The target is a UPF0033 domain-containing protein: MIEKGMKADVKLDCFGLLCPMPIVQTAKKIKEMKIGEVLEVISTDEGIREDMPAWCRQTGQEYLGLEEEGETIKVYVRKVKD

The starting antibody Fv, with heavy (H:) and light (L:) chains each numbered sequentially: VH: QVQLQESGPGLVKPSETLSLTCTVSGFDLENSEIHWVRQAPGKGLEWLGVIDSRGDTYYNTPFTSRLTISVDTSKNQFSLKLSSVTAADTAVYYCARWDSTRENHWGQGTLVTVSS VL: EIVLTQSPDFQSVTPKEKVTITCRASQSIGKRLHWYQQKPDQSPKLLIKHASTLQSGIPSRFSGSGSGTDFTLTINSLEAEDAATYYCQQVYSAPLTFGQGTKLEIK

Structure prediction before any mutation:
Amino acid sequence: MIEKGMKADVKLDCFGLLCPMPIVQTAKKIKEMKIGEVLEVISTDEGIREDMPAWCRQTGQEYLGLEEEGETIKVYVRKVKD
Amino acid sequence: QVQLQESGPGLVKPSETLSLTCTVSGFDLENSEIHWVRQAPGKGLEWLGVIDSRGDTYYNTPFTSRLTISVDTSKNQFSLKLSSVTAADTAVYYCARWDSTRENHWGQGTLVTVSS
Amino acid sequence: EIVLTQSPDFQSVTPKEKVTITCRASQSIGKRLHWYQQKPDQSPKLLIKHASTLQSGIPSRFSGSGSGTDFTLTINSLEAEDAATYYCQQVYSAPLTFGQGTKLEIK
Repeated sequence: MIEKGMKADVKLDCFGLLCPMPIVQTAKKIKEMKIGEVLEVISTDEGIREDMPAWCRQTGQEYLGLEEEGETIKVYVRKVKD
Repeated sequence: QVQLQESGPGLVKPSETLSLTCTVSGFDLENSEIHWVRQAPGKGLEWLGVIDSRGDTYYNTPFTSRLTISVDTSKNQFSLKLSSVTAADTAVYYCARWDSTRENHWGQGTLVTVSS
Repeated sequence: EIVLTQSPDFQSVTPKEKVTITCRASQSIGKRLHWYQQKPDQSPKLLIKHASTLQSGIPSRFSGSGSGTDFTLTINSLEAEDAATYYCQQVYSAPLTFGQGTKLEIK
């Protein structure tokens, strides 16, 4: 868990999407970002709690944590690798 | 109200390309995804792949070389093309809107028969 | 690929009896399993999301349970309209997969 209100440089709205689409969209968005930037992914798929950390381990990006509000799960990833 | 309607040729010859359209209405496409599922006569359900309204796709592994799923948001249409078909591709083809927070909706399905 | 194996493949049942259908996953999938009902010449209908969450408009006689690898769909008092084929689906990892189906008939 990260502190509430973590600032992100880029936002990605995945509300309503299911496995695997939040990860597919994250991978594409990270390619457009600069190293050091933080991506906030907004999701309603409960699987993202496991999927995003696993994706970050697999790709070498930095998983910063998540923040939950109601039905939404906001996940934070820092681009650290091209 | 959400509606999905599959349409296609009904009959396709072996080795040719199967082409289907799913026309949708009653929901905002912006954060939507459409799944394609097929069911051979008397058999179970087989997931083919998914596309979102941005055009991002994920295909089931056996179909990666033959399957193309696309979207035209200006027409509220999703399309499926399956190349080099055989009798094993005879099935009812469904498009479906699945969602992590809301109800799932399926089209009625359309039968495609692959026959000489 | 995650394989889902349902049991039984077929069951003939008496109205008002309790029916259980099982689904076993080839690896742990947490609770990321859905149940569908499909009647002849109809598209599948979602009954239960995430192992146990009953969908709006589905009769309360349907329930689901389980986590990890073993899941159960229960119909507590079977009604004639419940004659159908039932499928489990894992939504844990793409490619998304279905069980082979369980056909229920009325005696």

All structures and effects on binding described here are a computational model's plausible guesses, not measurements.

Design 1. In the starting antibody, H:Asn31 hydrogen-bonds to target Asp13, while L:Arg32 rests on target Gly47 and forms a salt bridge with Asp51. What does H:N31M + L:R32D do?

Prediction: The pair is computed to be strongly unfavorable, and no reliable bound structure emerges. Methionine gives up a polar contact, and aspartate probably repels an acidic target patch. The starting antibody remains the parent, the best design so far, on which the next is built.

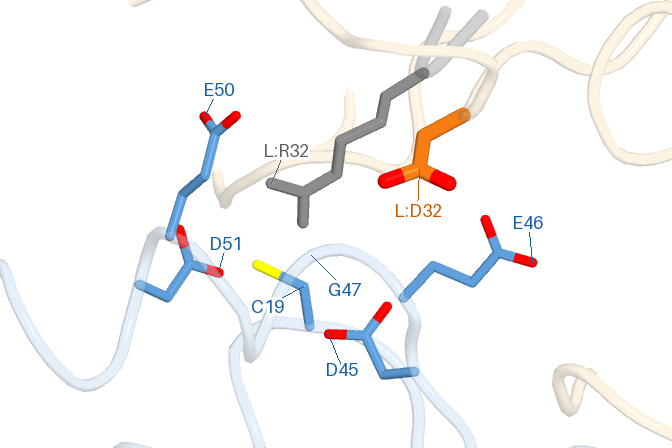
L:R32D, with the old side chain gray, the new one orange, and target residues including Asp45, Gly47 and Asp51 blue. Only one of the repeated predictions is pictured each time, with dashes for its possible hydrogen bonds; only those that persist from model to model count as bonds in the text.

Design 2. H:Asp56 touches target Val24 and pairs with Lys28, and L:Arg32 pairs with target Asp51. How does H:D56N + L:R32K fare?

Prediction: It is predicted to be harmless but no gain, so the parent stays. H:Asn56 hydrogen-bonds to target Lys28, and L:Lys32 forms a salt bridge with target Asp45. Both keep a polar partner, which may offset contacts lost by H:Arg54 and H:Thr101.

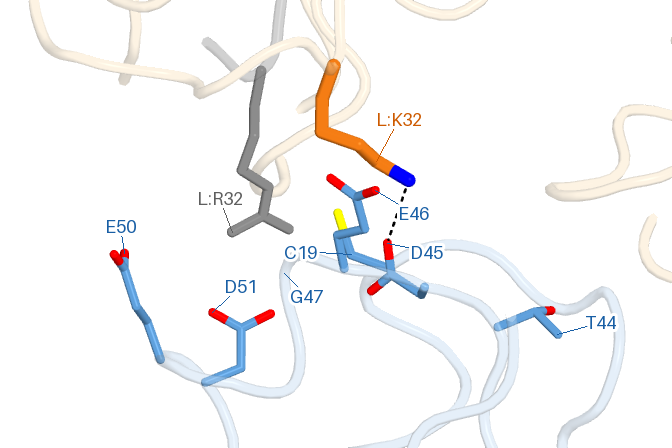
L:R32K with target Asp45, Gly47 and Asp51.

Design 3. H:Glu33 lies against target Leu17, Leu18 and Met21 and hydrogen-bonds to the Leu18 backbone. H:Thr101 contacts target Phe15, Thr44 and Glu71. What follows from H:E33I + H:T101L?

Prediction: These replacements are predicted to be very harmful. H:Leu101 keeps the same neighbors, but H:Ile33 only grazes the two target leucines and loses the hydrogen bond, making it the likelier cause.

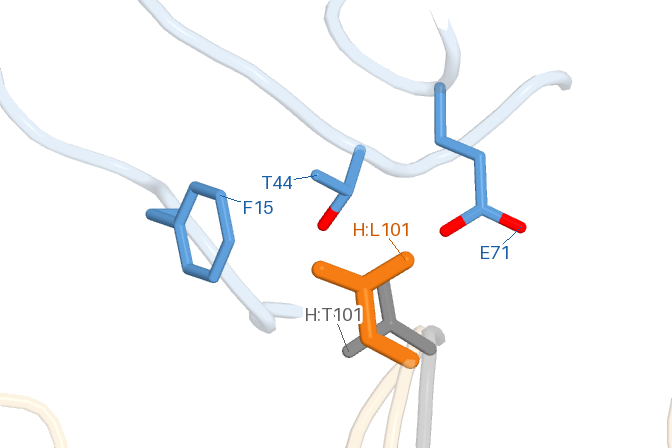
H:T101L with target Phe15, Thr44 and Glu71.

Design 4. H:Thr57 just brushes target Met21, and H:Tyr58 rests on target Pro20. What is the effect of H:T57V + H:Y58L?

Prediction: The effect is computed to be unfavorable. H:Val57 makes no lasting contact, while H:Leu58 touches target Pro20 and Val24. H:Ser100 and H:Thr101 also lose some packing. A flat aromatic ring may suit the proline better than a branched chain does.

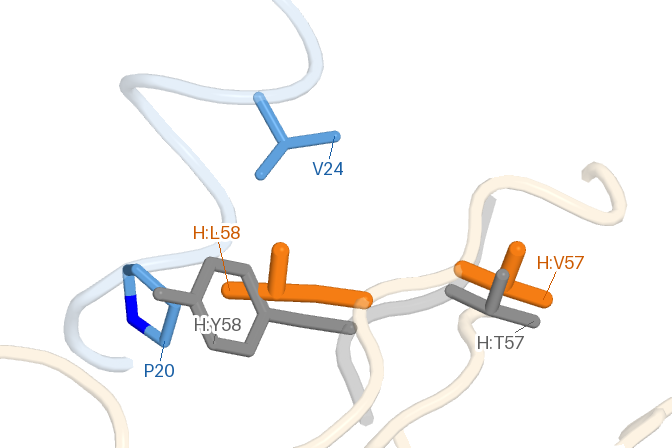
H:T57V + H:Y58L with target Pro20 and Val24.

Design 5. H:Val50 sits against target Met21, and H:Asp99 against target Gly16. What happens with H:V50I + H:D99Q?

Prediction: This design is computed to be far less favorable than the parent, and its placement on the target is uncertain. Both side chains grow, so crowding is possible, but no dependable contacts show it.

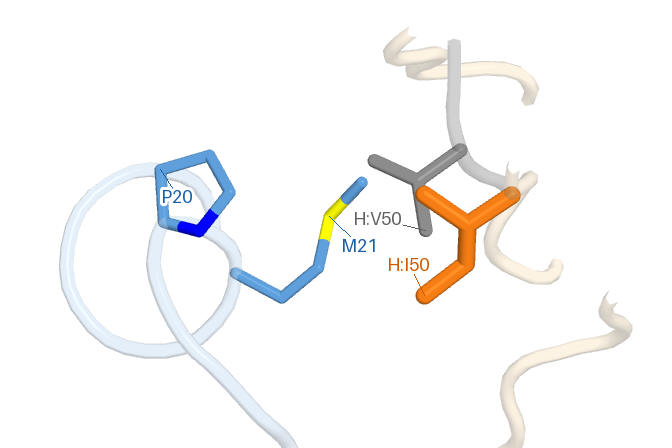
H:V50I with target Pro20 and Met21.

Design 6. H:Asn31 hydrogen-bonds to target Asp13, and H:Asp56 meets target Val24 and the charge of Lys28. How does H:N31V + H:D56W compare with the parent?

Prediction: The exchange is predicted to be harmful. H:Val31 only skims target Phe15 and Leu17, while H:Trp56 spreads over target Val24, Gln25 and Lys28. The broader packing apparently cannot repay the lost hydrogen bond and salt bridge.

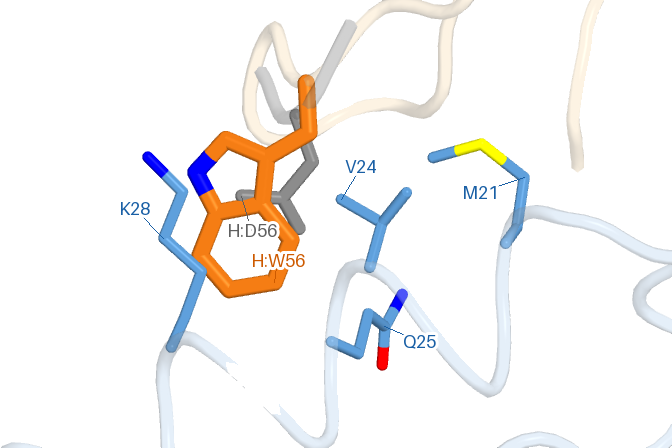
H:D56W with target Val24, Gln25 and Lys28.

Design 7. H:Arg54 hydrogen-bonds to target Gln25 and the Asp13 backbone, and H:Asp99 touches target Gly16. What does H:R54Y + H:D99L bring?

Prediction: Together they are predicted to be severely harmful, leaving no trustworthy model of the complex. Tyrosine may not reproduce arginine's hydrogen bonds, and leucine may fit poorly against the glycine's polar backbone.

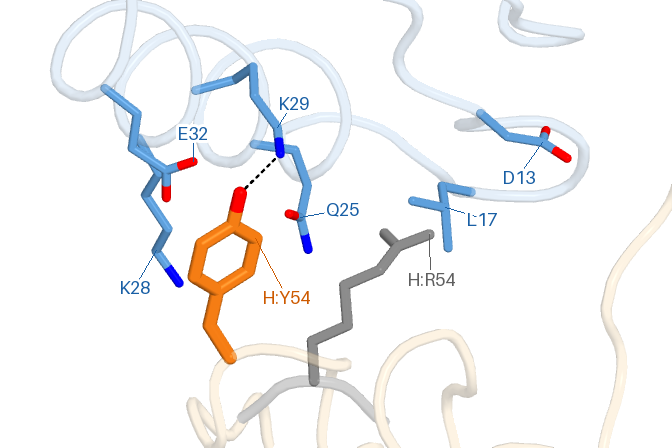
H:R54Y with target Asp13, Gln25 and Lys29.

Design 8. H:Asn31 has its hydrogen bond to target Asp13, and H:Thr101 lies among target Phe15, Thr44 and Glu71. What comes of H:N31R + H:T101V?

Prediction: The pair is predicted to be helpful, and this design becomes the parent. H:Arg31 forms a salt bridge with target Asp13 and leans on Phe15, while H:Val101 keeps threonine's neighbors. H:Trp98 gains contact with target Leu18, though H:Ser100 and L:Arg32 lose some contacts. Arginine plausibly supplies charge and reach, and valine a less polar surface of similar size, but their contributions cannot be separated.

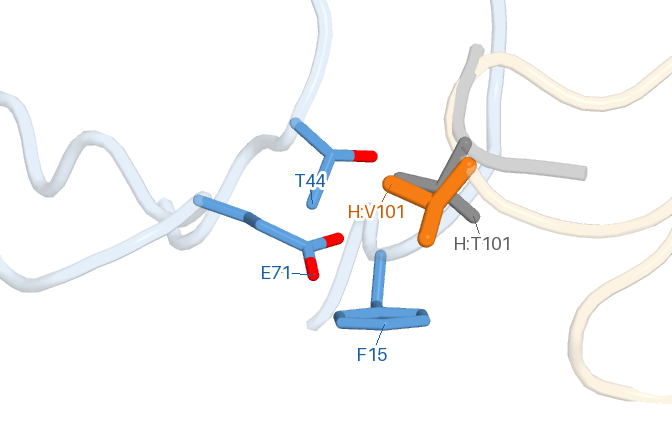
H:T101V with target Phe15, Thr44 and Glu71.

Design 9. In the new parent, H:Arg54 only grazes target Leu12 and Gln25, and H:Tyr58 still covers target Pro20. What does H:R54D + H:Y58K do?

Prediction: It is computed to be unfavorable, even though H:Asp54 gains a salt bridge with target Lys28 and H:Lys58 still reaches the proline. Losing the aromatic ring may cost more than the new charge pair returns.

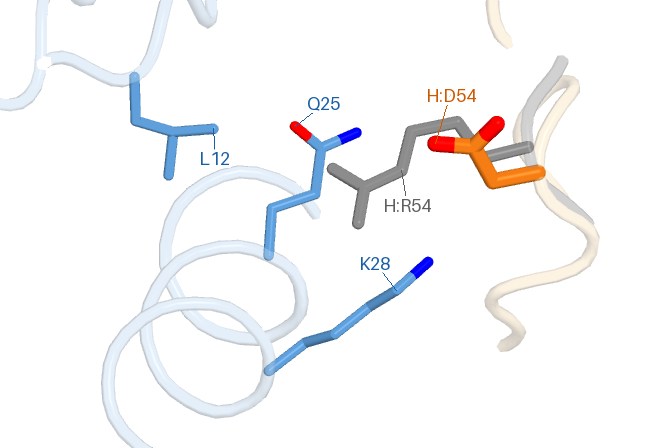
H:R54D with target Leu12, Gln25 and Lys28.

Design 10. H:Glu33 contacts target Leu17 and Leu18, bonding to the latter's backbone, and H:Tyr58 contacts target Pro20. How does H:E33D + H:Y58K turn out?

Prediction: The combination is predicted to be very harmful. H:Asp33 touches target Leu17 and Met21 but lacks the backbone bond, presumably because it is one carbon too short. H:Lys58 stays on the proline, though it may share the blame.

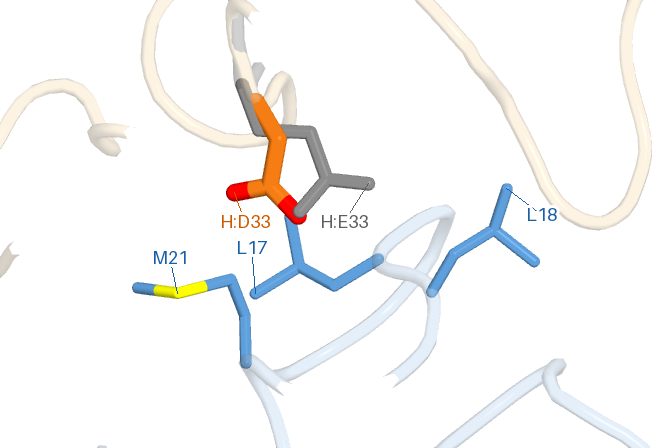
H:E33D with target Leu17, Leu18 and Met21.

Design 11. H:Glu33 holds the backbone of target Leu18, while H:Arg102 makes only faint contact with target Phe15 and Gly16. What about H:E33Y + H:R102V?

Prediction: This change is computed to be highly unfavorable, with no well-defined binding arrangement. Tyrosine may be too bulky for glutamate's place against the target loop, although an effect of the valine cannot be excluded.

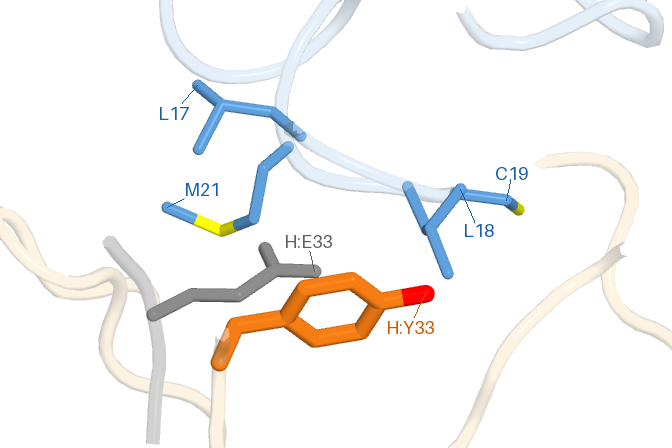
H:E33Y with target Leu17, Leu18, Cys19 and Met21.

Design 12. H:Arg54 lightly touches target Leu12 and Gln25, as L:Leu96 does target Cys19. What results from H:R54D + L:L96G?

Prediction: The replacements are predicted to be very harmful, and the antibody cannot be placed reliably. Design 9 also carries H:Asp54 and suffers less, which casts suspicion on the glycine. Removing the leucine might leave a cavity beneath the binding loops.

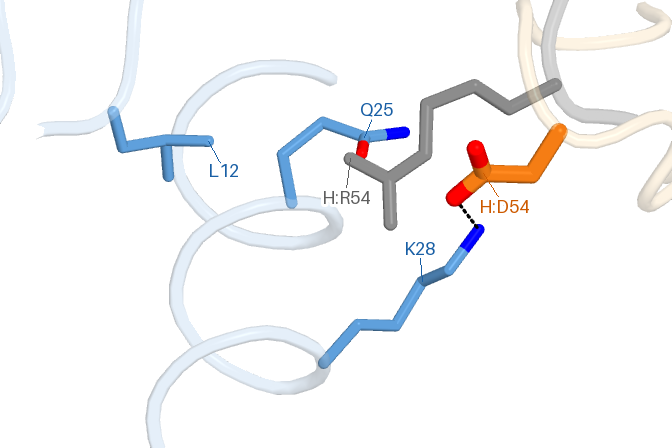
H:R54D with target Leu12, Gln25 and Lys28.

Design 13. H:Asp99 rests on target Gly16, and L:Ala94 on target Pro20. How does H:D99T + L:A94W fare?

Prediction: It is computed to be strongly unfavorable despite new contacts. H:Thr99 hydrogen-bonds to the target Gly16 backbone, and L:Trp94 covers target Pro20, Met21 and Val24. However, H:Tyr58 loses the proline and H:Trp98 loses target Leu18, suggesting that the additions displace better-fitting contacts.

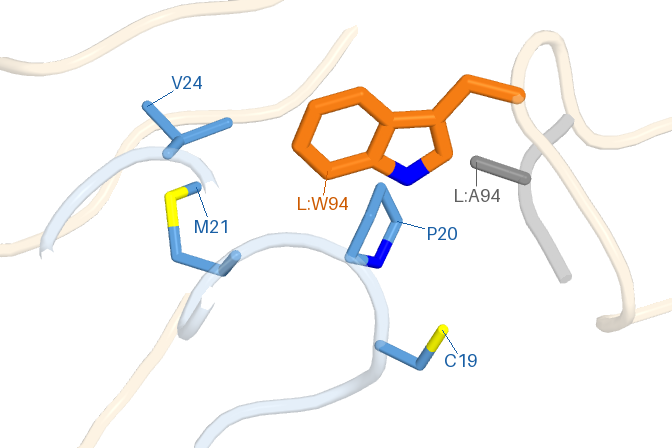
L:A94W with target Pro20, Met21 and Val24.

Design 14. H:Ser100 hydrogen-bonds to the backbones of target Gly16 and Thr44 and to the Thr44 side chain. H:Arg102 skims target Phe15 and Gly16. What does H:S100R + H:R102K change?

Prediction: The pair is predicted to be severely harmful. H:Arg100 touches target Leu18 and Thr44 and forms a salt bridge with Glu71, but serine's hydrogen bonds vanish, and H:Lys102 finds no stable partner. A small hydroxyl side chain probably fits between these target loops in a way arginine cannot.

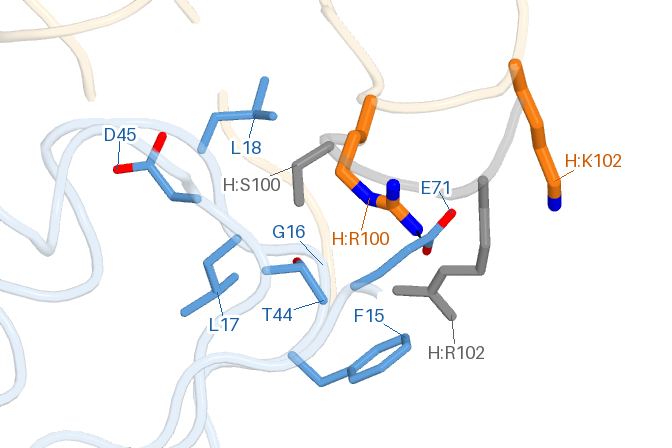
H:S100R + H:R102K with target Gly16, Leu18, Thr44 and Glu71.

Design 15. H:Ser32 hardly reaches target Leu17, and H:Asp56 contacts target Val24 and pairs with Lys28. What is the effect of H:S32R + H:D56F?

Prediction: Relative to the parent, this is computed to be highly unfavorable. H:Arg32 gains no contact, while H:Phe56 lies across target Val24, Gln25 and Lys28 without a salt bridge. As in design 6, a ring seems a poor substitute for a polar partner to the lysine, though the arginine may also strain its own loop.

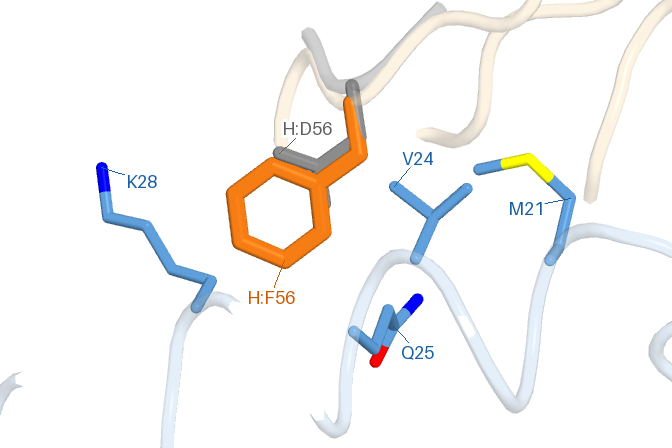
H:D56F with target Val24, Gln25 and Lys28.

Design 16. L:Gly30 has no consistent target contact, and L:Tyr92 hydrogen-bonds to target Glu50. What happens with L:G30S + L:Y92K?

Prediction: The change is computed to be favorable, and both replacements pass into a new parent. L:Lys92 forms a salt bridge with target Glu50, and H:Arg54 settles against target Gln25. Since L:Ser30 still has no regular partner, the charge pair is the likelier explanation, although it is not tested alone.

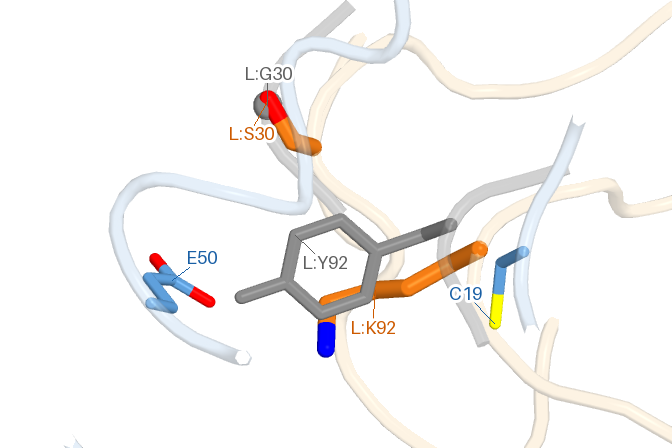
L:G30S + L:Y92K with target Cys19 and Glu50.

Design 17. H:Glu33 still lies along target Leu17 and Leu18 with its backbone hydrogen bond, and H:Tyr58 on target Pro20. What follows from H:E33D + H:Y58V?

Prediction: Together they are predicted to be harmful. H:Asp33 contacts only target Met21, while H:Val58 keeps the proline. As in design 10, the shorter acid misses the backbone and the aromatic ring is gone, and either loss could matter.

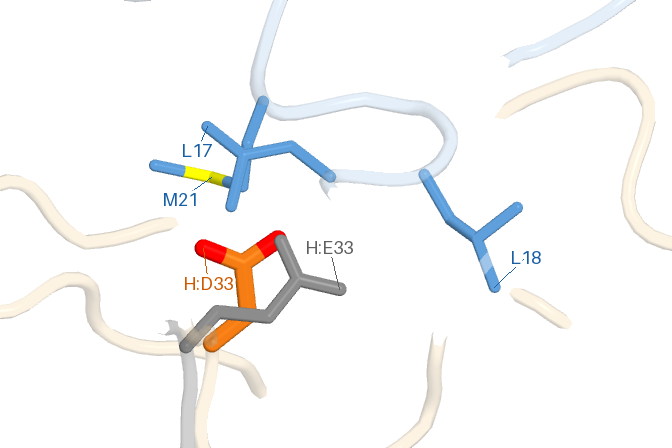
H:E33D with target Leu17, Leu18 and Met21.

Design 18. H:Arg31 pairs with target Asp13 and leans on Phe15. H:Asp52 touches target Met21 and hydrogen-bonds to Gln25. How does H:R31Y + H:D52G compare?

Prediction: It is computed to be far less favorable than the parent. H:Tyr31 rests on target Asp13 without a salt bridge, and H:Gly52 merely brushes target Met21. Losing two polar anchors at once probably explains the drop.

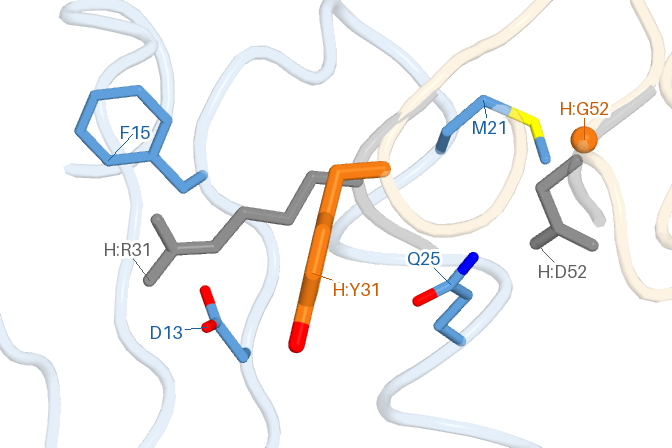
H:R31Y + H:D52G with target Asp13, Phe15, Met21 and Gln25.

The best overall is design 16, which carries H:N31R + H:T101V + L:G30S + L:Y92K. Its interface is modelled with confidence, and it is computed to be far more favorable than the start.

Its sequence is: VH: QVQLQESGPGLVKPSETLSLTCTVSGFDLERSEIHWVRQAPGKGLEWLGVIDSRGDTYYNTPFTSRLTISVDTSKNQFSLKLSSVTAADTAVYYCARWDSVRENHWGQGTLVTVSS VL: EIVLTQSPDFQSVTPKEKVTITCRASQSISKRLHWYQQKPDQSPKLLIKHASTLQSGIPSRFSGSGSGTDFTLTINSLEAEDAATYYCQQVKSAPLTFGQGTKLEIK

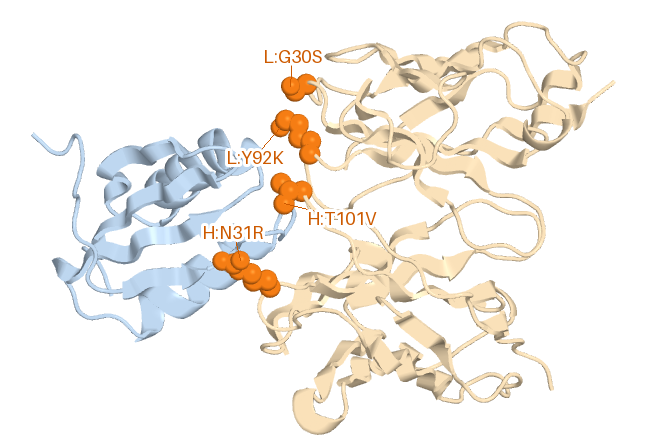
The whole final complex, with the target pale blue, the binder pale orange and the side chains that differ from the start as orange spheres.

Against this target, the predictions favor long, positive side chains facing its acids: H:Arg31 at target Asp13, L:Lys92 at target Glu50, and arginine or lysine at L:32 near target Asp45 and Asp51. Along the target helix bearing Gln25 and Lys28, they favor small polar partners, with aspartate at H:52 and aspartate or asparagine at H:56.

At the center, the modelled interface relies on exact reach. H:Glu33 bonds to the target Leu18 backbone, and H:Ser100 to target Gly16 and Thr44, with H:Asp99 alongside. Around them, H:Tyr58 and a small L:Ala94 meet target Pro20, H:Val50 meets target Met21, and a compact H:Val101 meets target Phe15.

The predictions disfavor shortening H:Glu33 or making it hydrophobic, removing the ring at H:58, placing a ring at H:56 or an acid at L:32, replacing H:Arg54 or H:Asp99, and adding bulk at H:100 or L:94. Because every design changes two residues, each of these preferences is an inference. The recurring pattern is that extra packing is not expected to repay the loss of a well-placed polar contact.